# Mutations in a minibinder against ArsD

The target was the arsenical resistance operon trans-acting repressor ArsD from Escherichia coli.

Target sequence: MKMLTVFDPAMCCSTGVCGSDVDQVLVNFSADVQWLKGRGVQIERYNLAHEPMSFVENEKAKAFLEASGAEGLPLLLLDGETVMAGRYPKRAELARWFGIPLEKVGLASTSCCGGKTSCC

Starting binder sequence: NHDAAARRMRLFEDLFELAVVIIRKKAARTGGDRARMERMIQRLRRVVENEPERFSQVAAEIFLAL

Computed backbone of the complex, before any changes:
Amino acid sequence: MKMLTVFDPAMCCSTGVCGSDVDQVLVNFSADVQWLKGRGVQIERYNLAHEPMSFVENEKAKAFLEASGAEGLPLLLLDGETVMAGRYPKRAELARWFGIPLEKVGLASTSCCGGKTSCC
Amino acid sequence: NHDAAARRMRLFEDLFELAVVIIRKKAARTGGDRARMERMIQRLRRVVENEPERFSQVAAEIFLAL
């Protein structure tokens, strides 16, 4: 039902590992994207250096770049509506957008066992 | 066909206009060399006019160089 569309800046790679450089925010977001895809969420990512035509084909992305320039990226749309620009969401924000419950950090967070009085 | 070709041409024109905006905003933010920025724009214009099939590649090279 919900689809996330991500417009990435030109210097971003979708894995967060570009040659010798590592960007931990991008690594974390890429892992979160895989986590969402494993739950059946539809996600599309476009890079300005690889898929520039996708930026002009999307009216929100085109208008955003006309107003903000490439430095305003990333741009994230949820079902075609802007939900974030200029940074990547944390897993908790993604979970909220898709209605996925996240177990709070606490007694149930570290390992798996059966039952409520045991680990998760 | 006719409608698909017209749509593709409009997309190339839109990408060119967007690229010019991006280049000029970068120059304004960083105080970039005007001559370098104009050469980037002229390269894109020549590609759109003469080799539109290469436009995405050339635009990508410029976006990476910014």
């Amino acid at each position: 039902m919900k689809m996330l569309t991500v417009f990435d800046p030109a210097m971003c790679c979708s894995t967060g590992v570009c040659g010798s450089d590592v960007d931990q925010v991008l690594v974390n977001f890429s892992a979160d994207v895989q986590w969402l895809k494993g739950r059946g969420v539809q996600i599309e990512r476009y890079n300005l250096a690889h898929e520039p035509m996708s930026f002009v084909e999307n009216e929100k992305a085109k208008a955003f770049l006309e107003a903000s320039g490439a430095e305003g990226l990333p741009l994230l749309l949820l079902d075609g509506e802007t939900v974030m620009a200029g940074r990547y969401p944390k897993r908790a924000e993604l979970a909220r957008w898709f209605g996925i419950p996240l177990e709070k950090v606490g007694l149930a967070s570290t390992s798996c066992c059966g039952g409520k009085t045991s680990c998760c | 066909n006719h409608d698909a070709a017209a749509r593709r041409m409009r997309l190339f024109e839109d990408l060119f206009e967007l690229a010019v905006v991006i280049i000029r905003k970068k120059a304004a933010r960083t105080g970039g060399d005007r001559a370098r920025m104009e050469r980037m724009i002229q390269r894109l214009r020549r590609v759109v006019e003469n080799e539109p099939e290469r436009f995405s590649q050339v635009a990508a090279e410029i976006f990476l160089a910014l």

All structures and binding effects described here were predicted by computation, and none was measured.

## The patch around target Leu48, Pro52 and Met53

The first variant, Phe63→Met in binder helix 3, was predicted to bind worse than the starting sequence. The phenylalanine had rested against target Leu48, and with methionine the binder could not be placed reliably. A rigid ring probably suited this nonpolar spot better than a flexible chain, and Phe63 stayed.

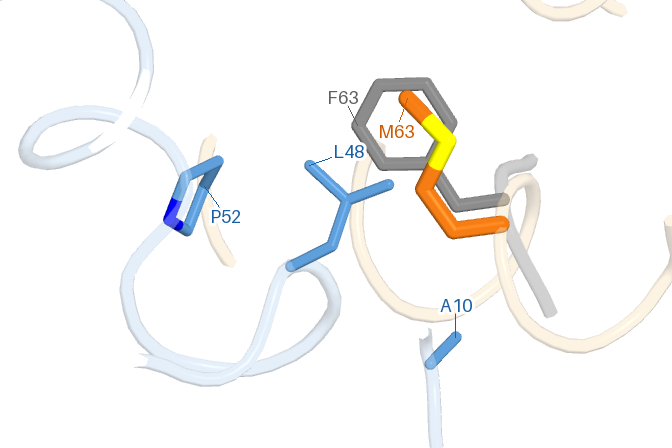
Binder Phe63→Met, with the old side chain in gray, the new one in orange, and target Ala10, Leu48 and Pro52 in blue. These views use one predicted model apiece and draw its polar contacts as dashes; some don't hold up in repeat predictions, and the text doesn't count them.

Ser56→Glu, in the same helix, was computed to be favorable. Serine had only grazed target Pro52 and Met53, whereas glutamate packed against both and formed a hydrogen bond with the Met53 backbone. Its extra length apparently supplied nonpolar surface while bringing an acceptor within reach of the main chain. This variant became the parent sequence.

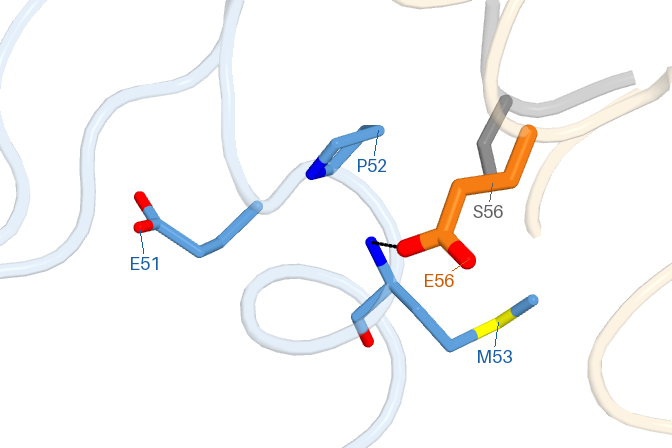
Binder Ser56→Glu beside target Glu51, Pro52 and Met53.

## Binder helix 1 along the target helices

Leu18→Phe was predicted to be very harmful. The leucine had lain against target Val56, Leu65 and Glu66, and its replacement left no dependable model of the complex. Both side chains are hydrophobic, so the likely problem was the size and flat shape of the ring.

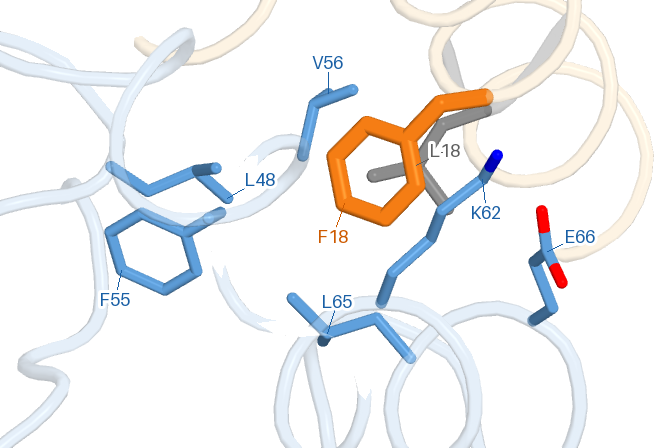
Binder Leu18→Phe among target Leu48, Phe55, Val56, Lys62, Leu65 and Glu66.

A variant combining Phe12→Val, Val21→Asn, Lys25→Trp and Ala60→Tyr scored far below the parent sequence. In binder helix 1, Phe12 had touched target Met53, Val21 had touched target Glu66, and Lys25 had skimmed the target from Leu65 to Gly69. Ala60, in binder helix 3, had met target Ala49 and Pro52. The variant's placement was uncertain. The new aromatic side chains may have crowded the interface, but no single mutation could be blamed.

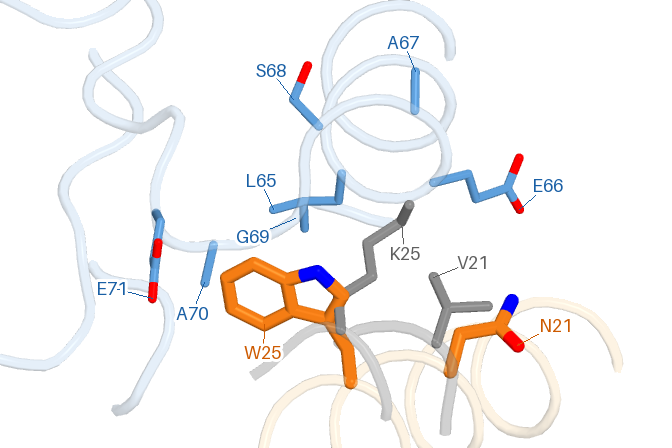
Binder Lys25→Trp and Val21→Asn, with the target segment from Leu65 to Glu71.

For Asp14→Glu, Lys26→Glu and Ala60→Gly together, the predicted effect was strongly positive. Binder Glu14 kept the salt bridge to target Lys62 and the contact with target Val56, although it no longer packed against the lysine. Binder position 26 lost a faint contact with target Glu71, and Gly60 only brushed target Leu48, Ala49 and Pro52. Elsewhere, binder Ile22 gained packing against target Leu65, while binder Leu18 lost target Val56. The longer acid or the missing methyl group may have let the helices settle differently, but the contributions could not be separated. All three mutations entered the parent sequence.

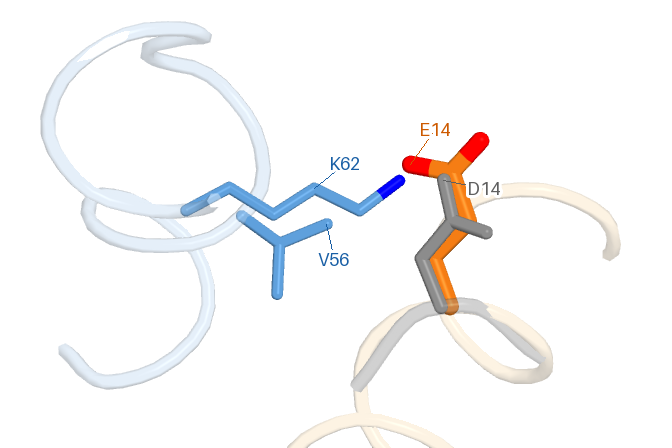
Binder Asp14→Glu with target Val56 and Lys62.

## Where binder helices 1 and 3 share the target surface

Leu15→Val, Glu56→Trp and Gly60→Trp were jointly computed to be highly unfavorable. Binder Leu15 had covered target Pro52, Met53 and Val56, Glu56 had made its backbone hydrogen bond, and Gly60 had sat close to the target's Leu48–Ala49 loop. No trustworthy arrangement emerged for the variant. Shorter reach at 15, loss of the acceptor at 56 and the bulk of the tryptophans were all plausible causes.

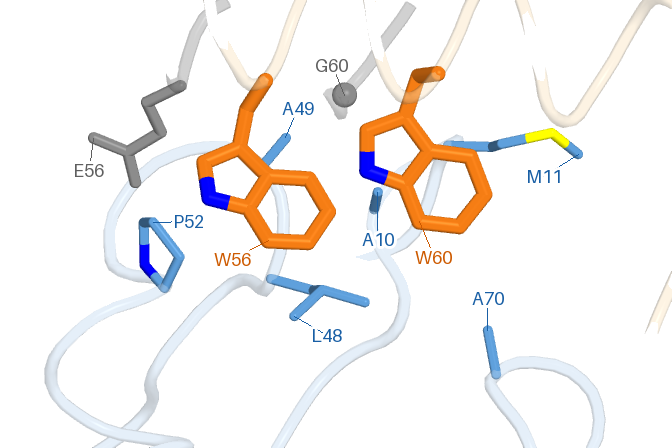
Binder Gly60→Trp and Glu56→Trp near target Ala10, Met11, Leu48, Ala49 and Pro52, with the old binder superimposed on the new pose.

The variant carrying Glu14→Tyr, Leu15→Val and Lys25→Met was predicted to bind much worse. It removed the charge that had paired with target Lys62, shortened the leucine over target Pro52, Met53 and Val56, and replaced a lysine that by now hydrogen-bonded to the backbone of target Ala67. Any of these could have mattered, and the modelled complex was too uncertain to show new contacts.

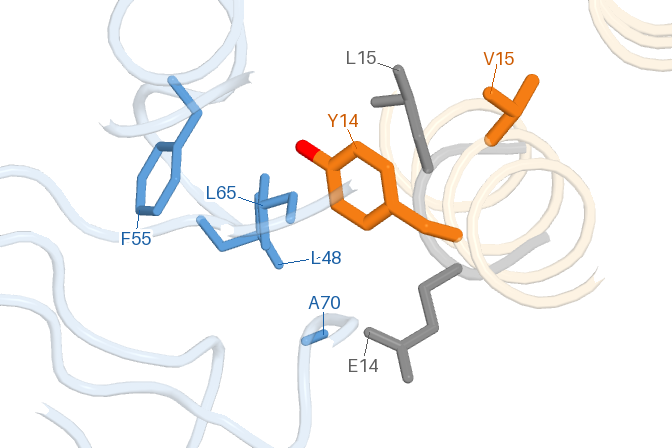
Binder Glu14→Tyr and Leu15→Val with target Leu48, Phe55, Leu65 and Ala70, the old binder overlaid on the new pose.

Leu11→Lys, Phe12→Tyr, Asp33→Ser and Glu53→Asp were predicted to be harmless as a set, scoring about level with the parent sequence. Binder position 11 traded packing against target Glu57 for target Met53, and Tyr12 stayed on that methionine as phenylalanine had. Binder positions 33 and 53 had no lasting target contact before or after, while binder Leu64 picked up target Cys12. Lysine's long hydrocarbon stem presumably stood in for leucine. The parent sequence was retained.

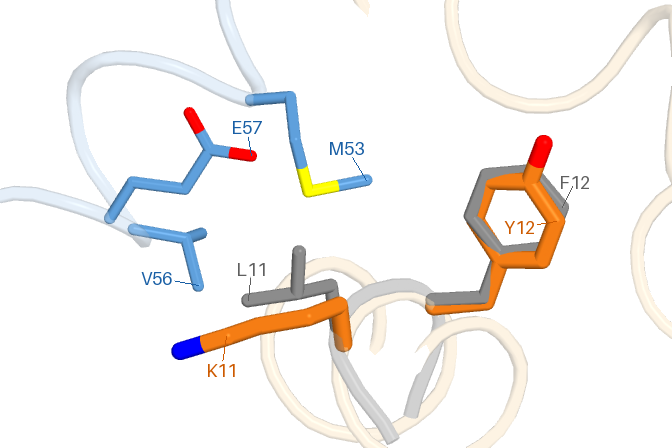
Binder Leu11→Lys and Phe12→Tyr beside target Met53, Val56 and Glu57.

With Leu11→Trp, Lys25→Gly and Glu56→Leu, the predicted effect was strongly negative. The original residues had provided packing against target Glu57 and hydrogen bonds to the target backbone at Ala67 and Met53, and the variant had no convincing docked position. Leucine's side chain cannot accept a hydrogen bond, glycine may have loosened helix 1, and tryptophan may have been too large, so the cause remained open.

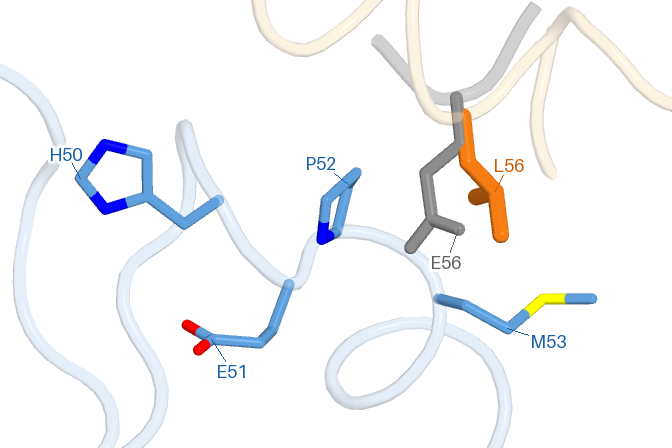
Binder Glu56→Leu with target His50, Glu51, Pro52 and Met53.

Leu11→Lys, this time with Ala19→Ser, Glu51→Asp and Gln57→Ala, was computed to be roughly neutral. Binder position 11 again shifted from target Glu57 to Met53, and the other three sites made no persistent target contact in either form. Binder Arg29 lost its salt bridge to target Glu71, and binder Leu64 lost target Ala10, suggesting that neither contact was essential in this setting. These mutations were not carried forward.

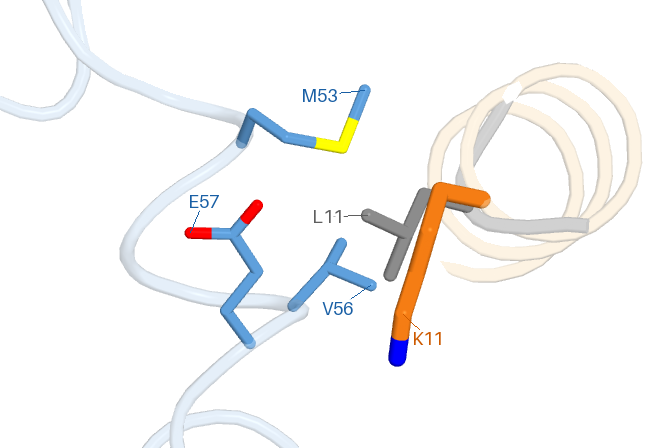
Binder Leu11→Lys near target Met53, Val56 and Glu57.

Phe63→Trp alone scored far below the parent sequence. The phenyl ring had been lying against target Leu48 and Pro52, and with the larger indole the binding mode became unreliable. Together with the methionine result, this suggested that the site needed something close to phenylalanine's size and shape, and that being nonpolar or aromatic was not enough.

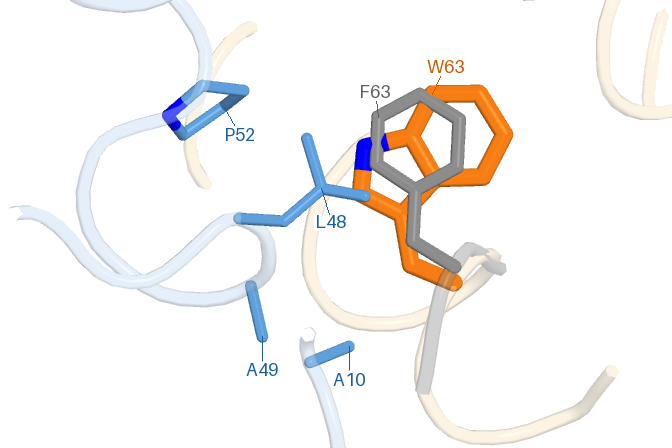
Binder Phe63→Trp with target Ala10, Leu48, Ala49 and Pro52.

## Polar contacts and the binder's periphery

Asp3→Asn, near the start of binder helix 1, scored about the same as the parent sequence and was not adopted. Neither side chain engaged the target steadily. Binder Leu18 and Val21 both lost contact with target Glu66, a distant change that the contacts at position 3 did not explain.

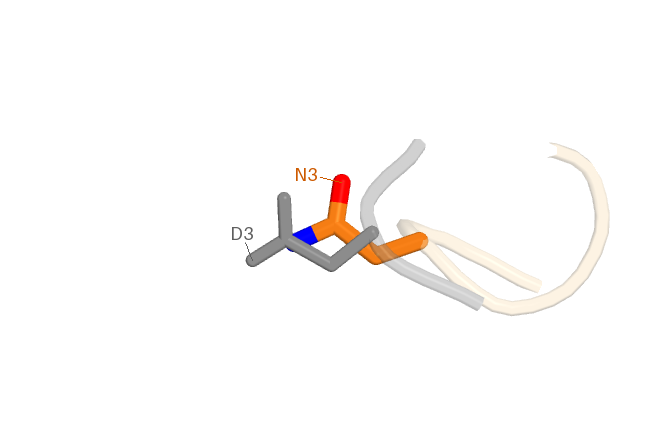
Binder Asp3→Asn, with no target residue close enough to be drawn.

The combination of Glu14→Tyr, Arg29→His and Glu56→Val was predicted to be severely harmful. These residues had formed salt bridges to target Lys62 and Glu71 and the hydrogen bond to the backbone of target Met53. Where the new side chains would sit could not be established. Giving up polar anchors on both helices at once was a likely cause, though their individual shares were unknown.

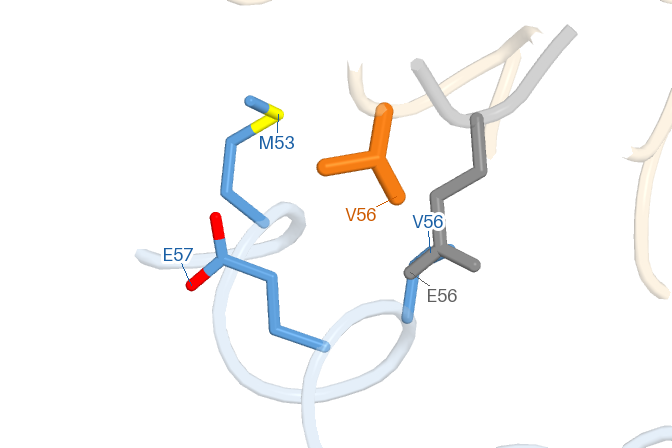
Binder Glu56→Val with target Met53, Val56 and Glu57, the old binder superimposed on the new pose.

A variant with Asp3→Asn, Phe12→Asn, Asp33→Ser and Val47→Thr was predicted to bind slightly better. Binder Asn12 made only glancing contact with target Met53, where phenylalanine had packed, and the other three sites had no stable target contact before or after. The contacts did not account for the small gain, but the ring at position 12 appeared dispensable. All four mutations were kept.

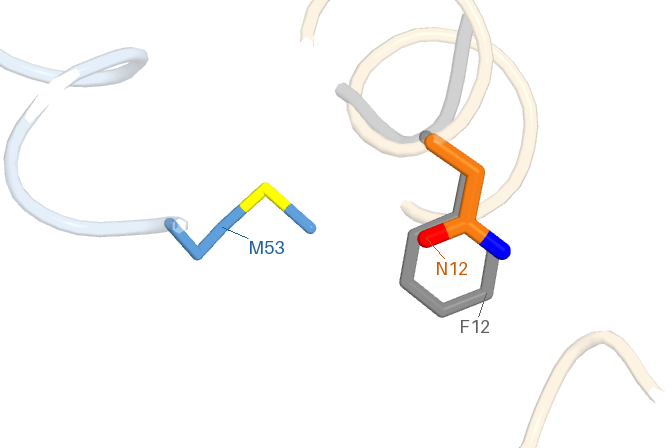
Binder Phe12→Asn beside target Met53.

## The interface as a whole

That variant was the best overall and was predicted to bind far better than the starting sequence. It carried Asp3→Asn, Phe12→Asn, Asp14→Glu, Lys26→Glu, Asp33→Ser, Val47→Thr, Ser56→Glu and Ala60→Gly, and its interface was modelled with confidence.

Final binder sequence: NHNAAARRMRLNEELFELAVVIIRKEAARTGGSRARMERMIQRLRRTVENEPERFEQVAGEIFLAL

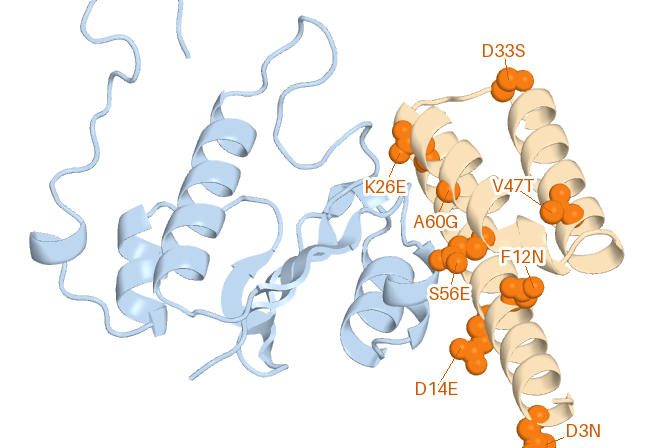
The whole final complex, with the target in pale blue, the binder in pale orange, and side chains that differ from the start as orange spheres.

The predictions favored an aliphatic stripe along binder helix 1. Leu11 and Leu15 covered the target surface formed by Pro52, Met53, Val56 and Glu57, while binder Leu18, Val21 and Ile22 covered target Leu65 and Glu66. On binder helix 3, they favored phenylalanine at 63 against target Leu48 and Pro52, with Leu64 alongside on target Ala10, Met11 and Ala49. Binder position 60 was small in every well-ranked variant.

Among the binder's polar residues, glutamate at 56, reaching the backbone of target Met53, had the clearest support because it was tested alone. The best design also paired binder Glu14 with target Lys62, and binder Arg7 and Arg29 with target Glu57 and Glu71, respectively. There was latitude in the binder for lysine at 11 and for tyrosine or asparagine at 12.

The predictions argued most directly against phenylalanine at binder position 18 and methionine or tryptophan at 63. Less certainly, because these mutations came only in groups, they disfavored large aromatics at 60, valine at 15, tyrosine at 14, replacement of Lys25 and hydrophobic substitutes for Glu56.